# Shaping a minibinder against an archaeal acylphosphatase

The surface covered on this archaeal acylphosphatase runs from a patch of strands and loops onto a helical face rich in aromatic and aliphatic side chains, with charged groups scattered along it. The binder is a helical miniprotein of 86 residues. All structures and outcomes described here are computed predictions, and none comes from an experiment.

Target sequence: MERKALFYIEGKEVQHVGCRLTVTRELICAGFTKGGAFNLPDGRVEVVLEGDENKIKYIHKEIRENLIEWLKQRAMDKEEFKRRMGNPHPSLTVTDLEFKEDLLVLDVGLFSHSLTFDQIYKGVDVYKELIGAIKNLNETLKEK

Starting binder: MSKSEQIEMMLDRIDEYLDEFEADPHDLFYNFFEALGLYMELLEIKDEISPKEFKKLRSKARKIFKKIRKKLKKFFPWIEDDDFDF

Predicted starting complex, target first:
């Protein structure tokens, strides 16, 4: 049954440590086409997704159980991130899943370029390719 | 909450985040695609809202794109002044 749902990532310095990129990668890998993760002004990360109810429950459980370890591995791979102000080993909680049908849920595929960039270190050409993709999207949007 | 109200709220959250935090290029590109997705949702409802409301939300999205461009130029000085113009 197709549902919309949300949950939160809470804790000290959960923003700026790769939560949004990590969660979004896992949504794509699990086969979601609709979803995303967003920084809230209060310091939390809001995860929103749309899809099969059982798949939503599955990925929420996977994120709750594994997110800290995934962030630790990402931090080990990205020394630039470790030099930023903040906790390199975030203490975080993934809140309970809430089903809510009036959510605006974005196409998760929009973030594919950001995920590619996040996987590749120190590449000027990768940045140029991402800027080029943005320019191509701009031309498409202007035709509408 | 209507779709246009959700779009406005989410655009305002991005704008506030960009003013309060020094984001790295990873975060800046993620923020850009979030704003772009919201702009695409706005275009889908263009005929369902007043021209005044559409122009307001489009202006908010465009403000965000320009902020992100300015911040990205600190990392990539070759970015053009007309990049991200929607």
């Amino acid at each position: 049954m197709e549902r919309k749902a949300l949950f939160y990532i809470e804790g000290k310095e959960v923003q700026h440590v790769g939560c949004r990129l990590t969660v979004t990668r896992e949504l794509i890998c699990a086969g979601f086409t609709k979803g995303g993760a967003f920084n809230l002004p209060d310091g939390r990360v809001e995860v929103v997704l749309e899809g099969d109810e059982n798949k939503i429950k599955y990925i929420h459980k996977e994120i709750r159980e594994n997110l800290i370890e995934w962030l630790k591995q990402r931090a080990m791979d990205k020394e630039e991130f470790k030099r930023r102000m903040g906790n390199p080993h975030p203490s975080l909680t993934v809140t309970d899943l809430e089903f809510k049908e009036d959510l605006l849920v974005l196409d998760v595929g929009l973030f594919s370029h950001s995920l590619t960039f996040d996987q590749i270190y120190k590449g000027v050409d990768v940045y140029k390719e991402l800027i080029g993709a943005i320019k191509n999207l701009n031309e498409t949007l202007k035709e509408k | 909450m209507s779709k246009s109200e959700q779009i406005e709220m989410m655009l305002d959250r991005i704008d506030e985040y960009l003013d309060e935090f020094e984001a790295d290029p990873h975060d800046l590109f993620y923020n850009f695609f979030e704003a772009l997705g919201l702009y695409m949702e706005l275009l889908e409802i263009k005929d369902e809202i007043s021209p005044k409301e559409f122009k307001k939300l489009r202006s908010k999205a465009r403000k965000i794109f320009k902020k992100i461009r300015k911040k990205l130029k600190k990392f990539f000085p070759w970015i053009e002044d007309d990049d991200f113009d929607f």

The binder's first helix lies across target Leu104, Leu40 and Pro41. Its second helix meets target Arg20, Phe111 and Leu130, and its C-terminal loop follows the target from Tyr127 to Leu141. Each candidate carries changes to the parent sequence, meaning the best binder design so far, and is compared with it.

## 1. Y17R/E34R

The Y17R/E34R candidate looks, in prediction, like a far worse binder than the parent sequence. In the parent, binder Tyr17 hydrogen-bonds to target His16 and Asn39, while binder Glu34 rests against target Phe38 and Phe111. The candidate cannot be placed reliably, so we can only infer that a long cation suits one or both sites poorly.

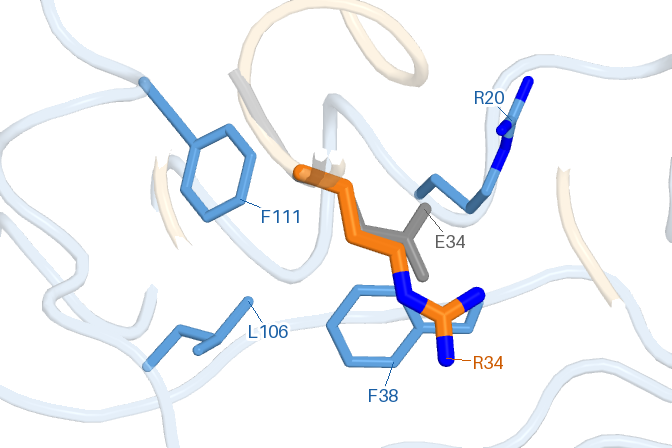
E34R, with the old side chain gray, the new one orange, and target Arg20, Phe38, Leu106 and Phe111 blue. Here and below, any dashes link polar atoms that lie close in one sampled model; the description keeps to bonds found in a majority of the models.

## 2. D24E/D83E

With D24E/D83E, the predicted interaction is essentially undisturbed, and the parent stays. Binder loop position 24 makes no lasting contact with either acid. Binder Glu83 still leans on target Lys135 but lacks the salt bridge that aspartate made, suggesting that this charge pair is dispensable here.

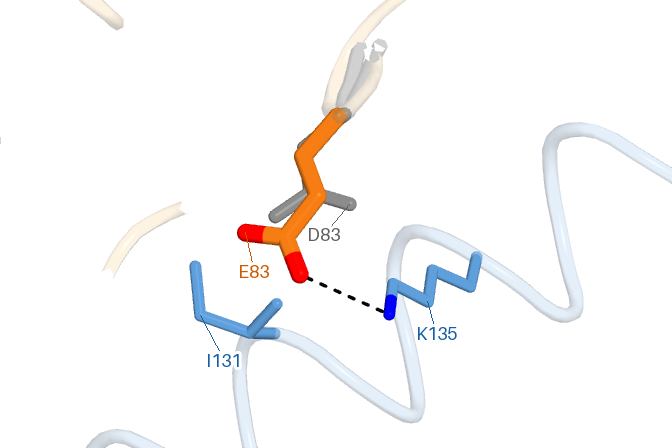
D83E beside target Ile131 and Lys135.

## 3. R13K/Y30F/G37Y

Against this target, R13K/Y30F/G37Y is predicted to bind far worse than the parent sequence. Binder Arg13 had paired with target Glu46, and binder Tyr30 had hydrogen-bonded to target Thr24 and the Ala37 backbone. Binder Gly37 grazes target Leu106 and Leu110, so a ring there may not fit. Without a dependable structure, the three effects remain entangled.

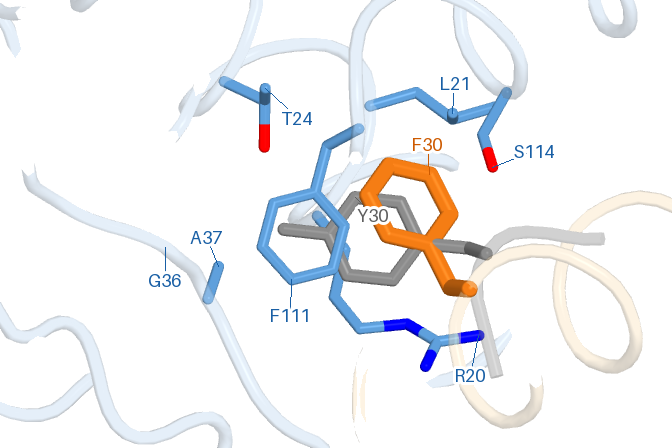
Y30F among target Arg20, Thr24, Ala37 and Phe111.

## 4. M1L/Y30F/E34H

The M1L/Y30F/E34H candidate looks like a better binder in the model and becomes the parent sequence. The backbone of binder Leu1 gains a hydrogen bond to target Asp102. In the second helix, Phe30 gives up tyrosine's hydrogen bonds and sits against target Arg20, Phe111 and Ser114.

Binder His34 keeps glutamate's neighbours, target Phe38 and Phe111. A largely neutral ring may suit these aromatics better than a carboxylate, though no change is tested alone.

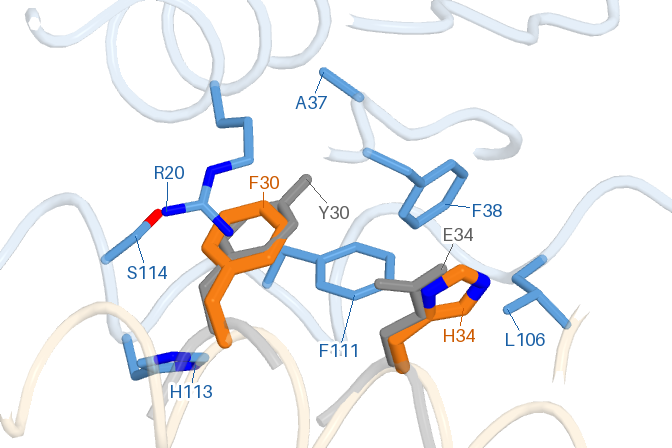
Y30F and E34H with target Arg20, Phe38, Phe111 and Ser114.

## 5. L38N/D83R/F84M

Owing to L38N/D83R/F84M, the computed interaction is severely undermined, and no credible complex emerges. Binder Leu38 and Phe84 had made hydrophobic contacts with target Leu106 and Ile134, respectively, and binder Arg83 now brings positive charge where an acid met target Lys135. Poorer packing and repulsion could both contribute.

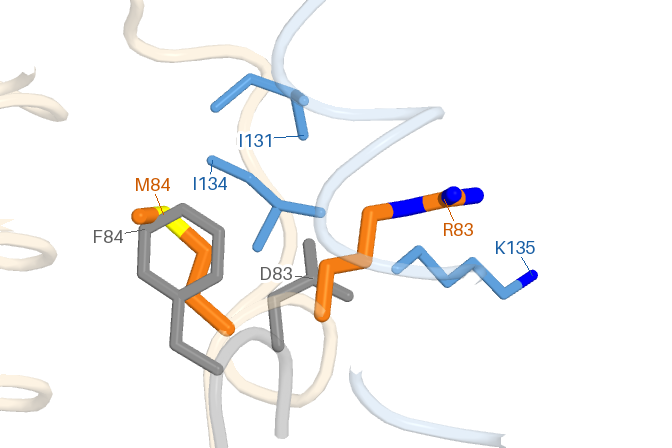
F84M and D83R near target Ile131, Ile134 and Lys135.

## 6. M10L/E41Q/D82S

For this target, M10L/E41Q/D82S is predicted to be about as good a binder as the parent sequence, which is retained. Binder Leu10 still touches target Leu104, and binder Gln41 keeps target Leu104 and Leu106, so its role may depend more on shape than charge. Binder Ser82 loses only a glancing contact with target Asn138.

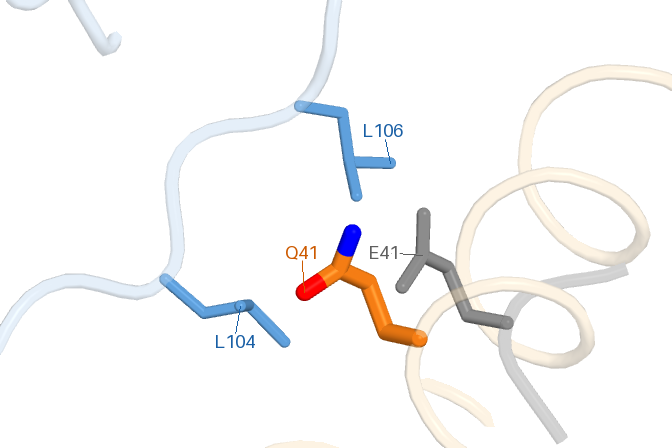
E41Q beside target Leu104 and Leu106.

## 7. F29M/F86K

As modelled, F29M/F86K looks like a worse binder than the parent sequence. Binder Phe29 nestles among target Tyr127, Leu130, Ile131 and Ile134, whereas methionine turns to target His113 and Phe117. At the binder's C terminus, Lys86 loses phenylalanine's hold on target Asn138 and Leu141. Either ring's departure from this hydrophobic face could explain the decline.

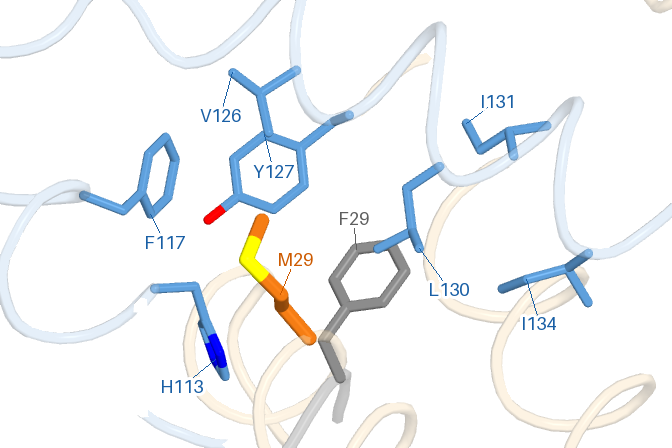
F29M amid target His113, Phe117, Tyr127, Leu130, Ile131 and Ile134.

## 8. D27R/H34L/D83W

With D27R/H34L/D83W, the predicted interaction is badly weakened. The binder loses the acids that paired with target Arg20 and Lys135, as well as the histidine beside target Phe38 and Phe111. Repulsion between binder Arg27 and target Arg20 is plausible, but the candidate's placement is too uncertain to tell.

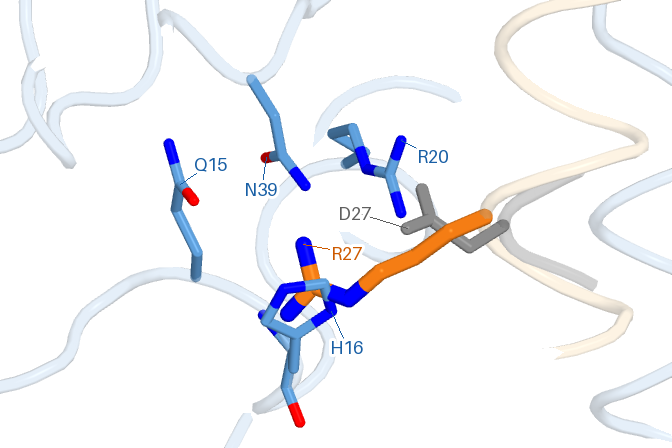
D27R, laid onto the earlier design's pose, near target Gln15, His16, Arg20 and Asn39.

## 9. E16W/P25Y

Toward the target, E16W/P25Y is expected to be a worse binder than the parent sequence. Binder Trp16 still meets target Pro41, and binder Tyr25 still meets target Tyr127. Other contacts shift both ways, with binder Tyr17 losing its hydrogen bond to target Asn39 and binder Phe33 leaving target Phe111. The added bulk may disturb how the helices sit.

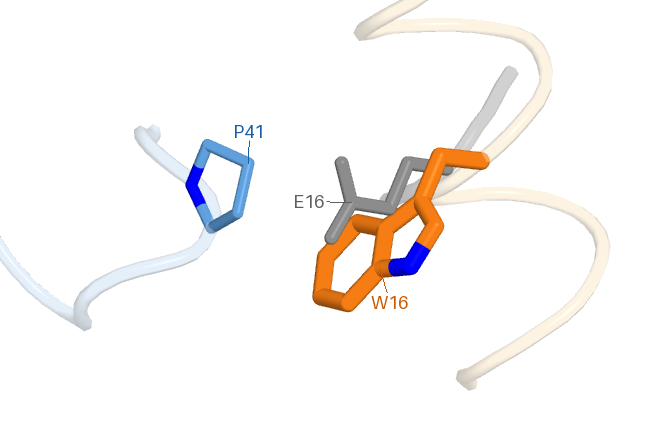
E16W next to target Pro41.

## 10. M10R/H26D

The M10R/H26D candidate looks like a better binder in prediction, and both changes enter the parent sequence. Binder Arg10 hydrogen-bonds to the backbone of target Leu104, a residue that methionine merely lay against. Binder Asp26 stays by target Phe117, leaves target Leu21 and gains a hydrogen bond to target Tyr127. Either new polar link may account for the gain.

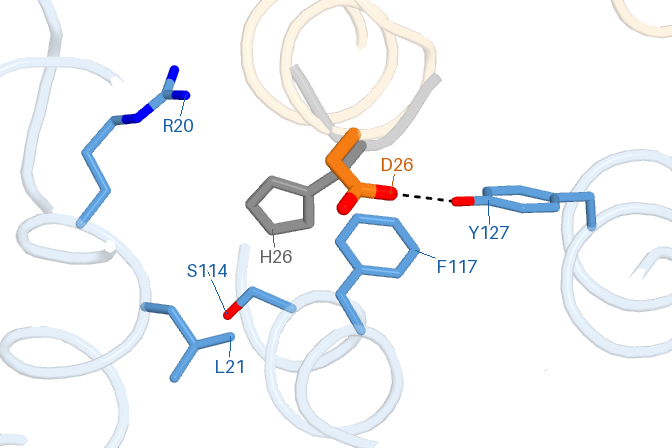
H26D with target Leu21, Phe117 and Tyr127.

## 11. P51K/K73R

After P51K/K73R, the modelled interaction is much the same, and neither change is kept. Both positions lie in the binder's third helix and have no persistent target contact before or after, which probably explains the indifference.

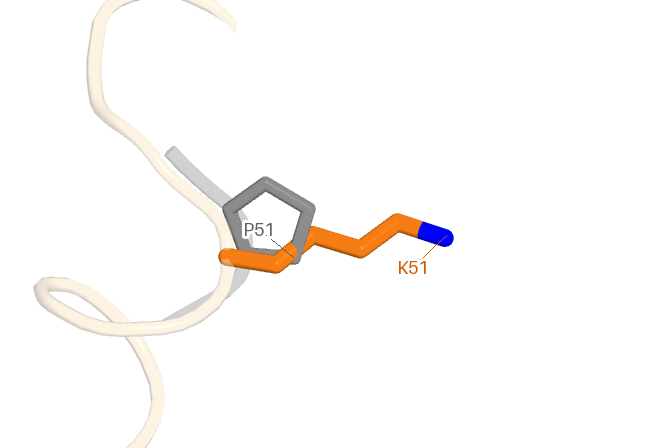
P51K, with no target residue near enough to draw.

## 12. R13W/W78L

Against the target, R13W/W78L is computed to bind worse than the parent sequence. Binder Trp13 still covers target Leu40 and Pro41 but cannot form a salt bridge with target Glu46. Binder Arg10 takes over that pairing and abandons the target Leu104 backbone. Meanwhile, binder Leu78 loses tryptophan's packing against target Val124, Lys128 and Ile131, so either site may be responsible.

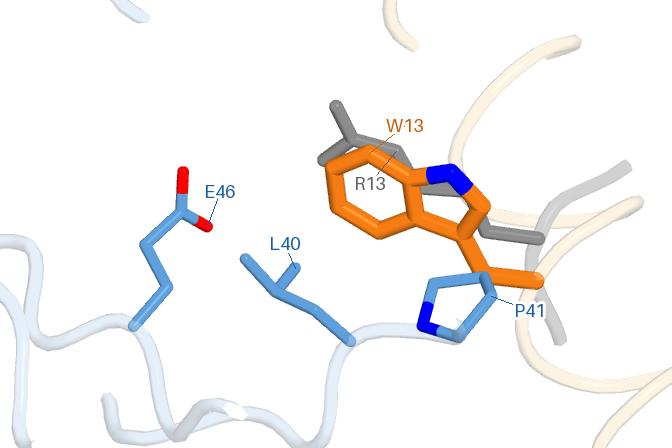
R13W beside target Leu40, Pro41 and Glu46.

## 13. E41G/L43E

In the model, E41G/L43E looks like a far worse binder than the parent sequence. Binder Gly41 has no side chain to reach target Leu104 and Leu106, and glycine may also loosen the second helix. Binder Leu43 only brushed target Leu141 and Lys144, so any cost of glutamate there might arise within the binder's own fold.

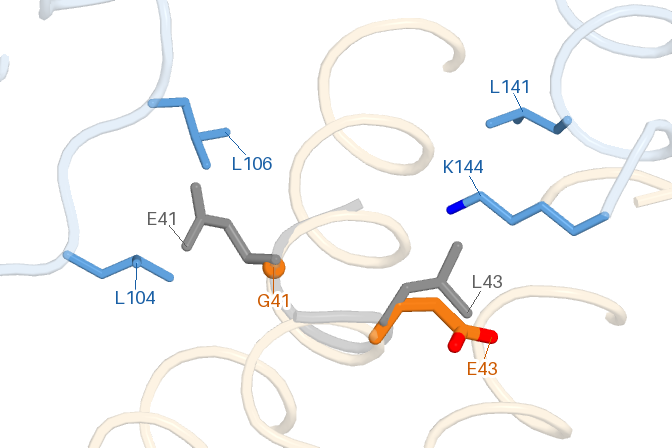
E41G and L43E with target Leu104, Leu106, Leu141 and Lys144.

## 14. H34V/D83T

Because of H34V/D83T, the predicted interaction is greatly undermined, leaving no trustworthy arrangement. Binder His34 had touched target Phe38, and binder Asp83 had paired with target Lys135. Candidate 2 tolerated losing that salt bridge, so suspicion leans toward valine, which is short and unfavourable in helices. Threonine may still contribute.

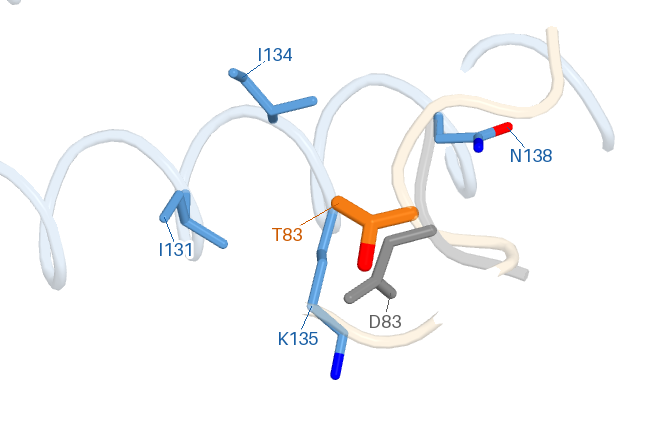
D83T near target Ile131, Ile134, Lys135 and Asn138.

## 15. D27W/G37W/M40G

For this target, D27W/G37W/M40G is predicted to be a far worse binder than the parent sequence. Binder Trp27 cannot replace the salt bridge to target Arg20, binder Trp37 may crowd target Leu106 and Leu110, and binder Gly40 may destabilize its helix. These remain guesses, since the model finds no convincing binding mode.

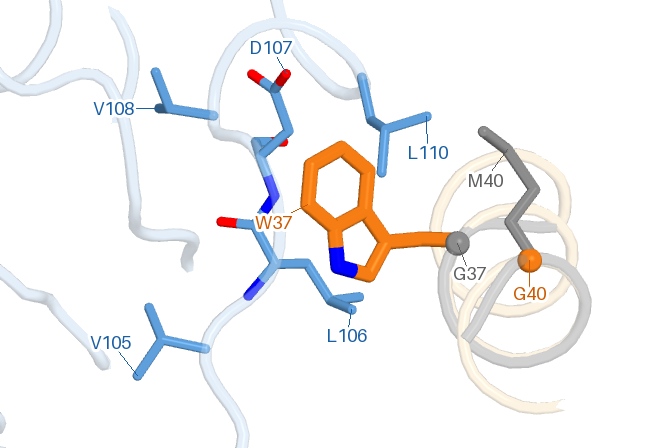
G37W and M40G, laid onto the earlier design's pose, by target Leu106, Asp107 and Leu110.

## 16. E22D/E44K/W78F

The E22D/E44K/W78F candidate looks neither better nor worse in predicted binding, so the parent sequence stands. Binder positions 22 and 44 do not steadily engage the target. Binder Phe78 lets go of target Val124 but keeps target Lys128 and Ile131, suggesting that a smaller aromatic ring suffices.

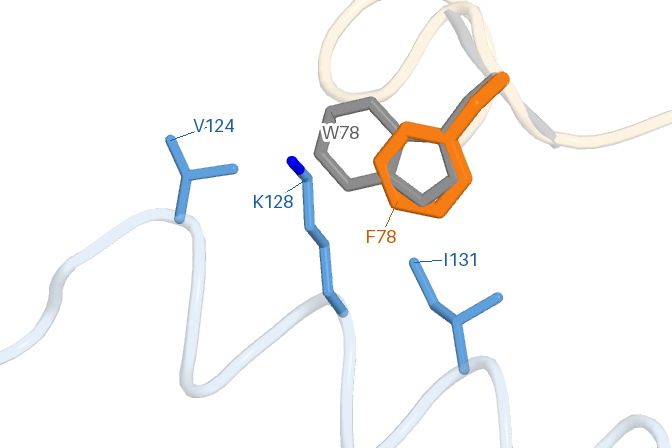
W78F against target Val124, Lys128 and Ile131.

## 17. F30Y/W78F

With F30Y/W78F, the computed interaction is sharply weakened. Binder Tyr30 recovers its hydrogen bonds to target Thr24 and the Ala37 backbone, while binder Tyr17 and Phe21 slip off target Pro41. Binder Phe78 keeps tryptophan's partners and was tolerated in candidate 16, making tyrosine the likelier cause. Accommodating its hydroxyl may cost more than the hydrogen bonds repay.

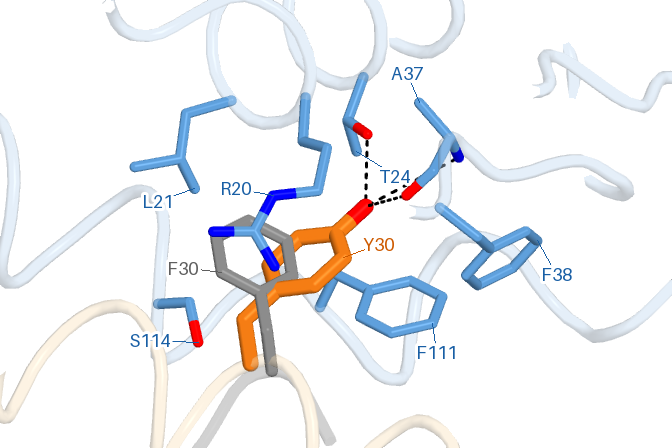
F30Y among target Arg20, Thr24, Ala37, Phe38 and Phe111.

## 18. E20Q/W78F

Toward the target, E20Q/W78F is predicted to be a better binder than the parent sequence, and replaces it. Binder Gln20, in the first helix, only skims target Pro41, as glutamate did, and binder Phe78 lies on target Lys128 and Ile131. These contacts do not explain the gain. Candidate 16 hints that removing the charge at position 20 matters, but its additional changes blur the comparison.

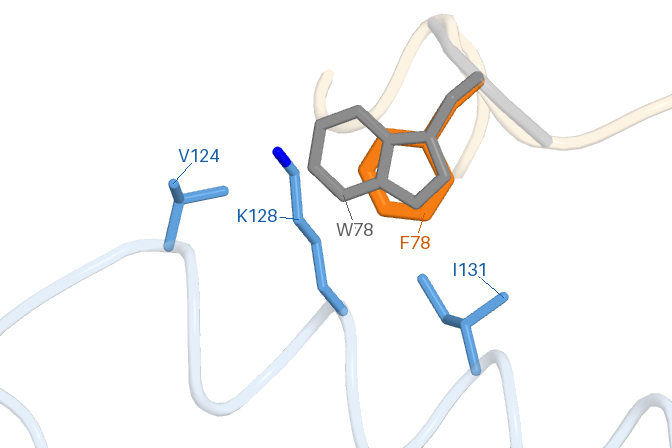
W78F with target Val124, Lys128 and Ile131.

## 19. E16D/F78D

As computed, E16D/F78D looks like a worse binder than the parent sequence. The shorter binder Asp16 scarcely reaches target Pro41, and binder Asp78 disengages from target Lys128 and Ile131. A small carboxylate probably offers too little nonpolar surface at one or both sites.

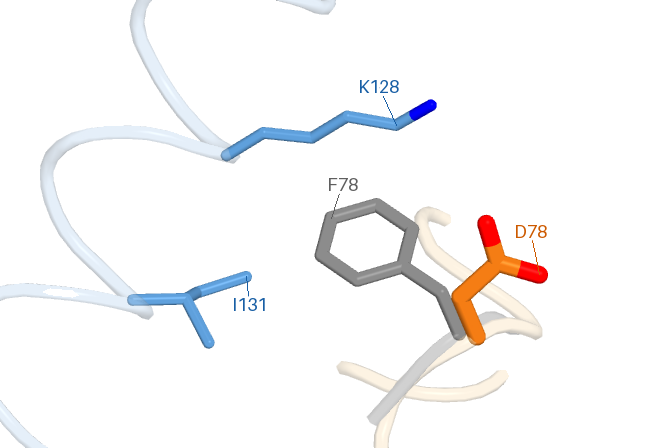
F78D near target Lys128 and Ile131.

## The resulting design

Candidate 18 is the best overall, carrying M1L/M10R/E20Q/H26D/Y30F/E34H/W78F. It is predicted to bind far better than the starting design, and its interface is modelled with confidence.

Final sequence: LSKSEQIEMRLDRIDEYLDQFEADPDDLFFNFFHALGLYMELLEIKDEISPKEFKKLRSKARKIFKKIRKKLKKFFPFIEDDDFDF

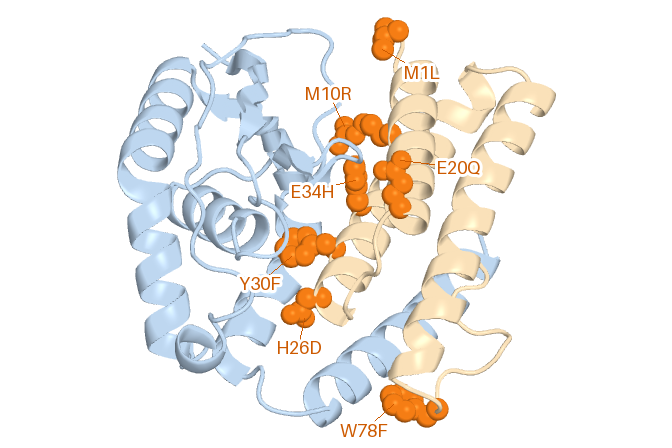
The whole final complex, with the target pale blue, the binder pale orange and side chains that differ from the start as orange spheres.

## What this target wants

The predictions favor an aromatic centre on the binder's second helix. Binder Phe29 and Phe33 cover the region around target Leu130 and Ile134, while binder Phe30 and His34 meet target Phe111. Phenylalanine appears preferable to tyrosine at position 30. In the binder's tail, favored designs keep rings at 78, 84 and 86 against target Ile131, Ile134 and Leu141.

Around this centre, they favor matched polar groups: binder Arg10 with the target Leu104 backbone, binder Arg13 with target Glu46, binder Tyr17 with target His16 and Asn39, binder Asp26 with target Tyr127, and binder Asp27 with target Arg20. Either acid serves at binder position 83, and glutamate or glutamine at 41.

The warnings are less certain, because changes were always made in combination. In the binder, the predictions argue against bulk at 37, glycine at 40 or 41, and arginine, leucine or valine at 34. They also discourage giving up the acids at 27 and 83 or the aromatic rings at 29 and 78.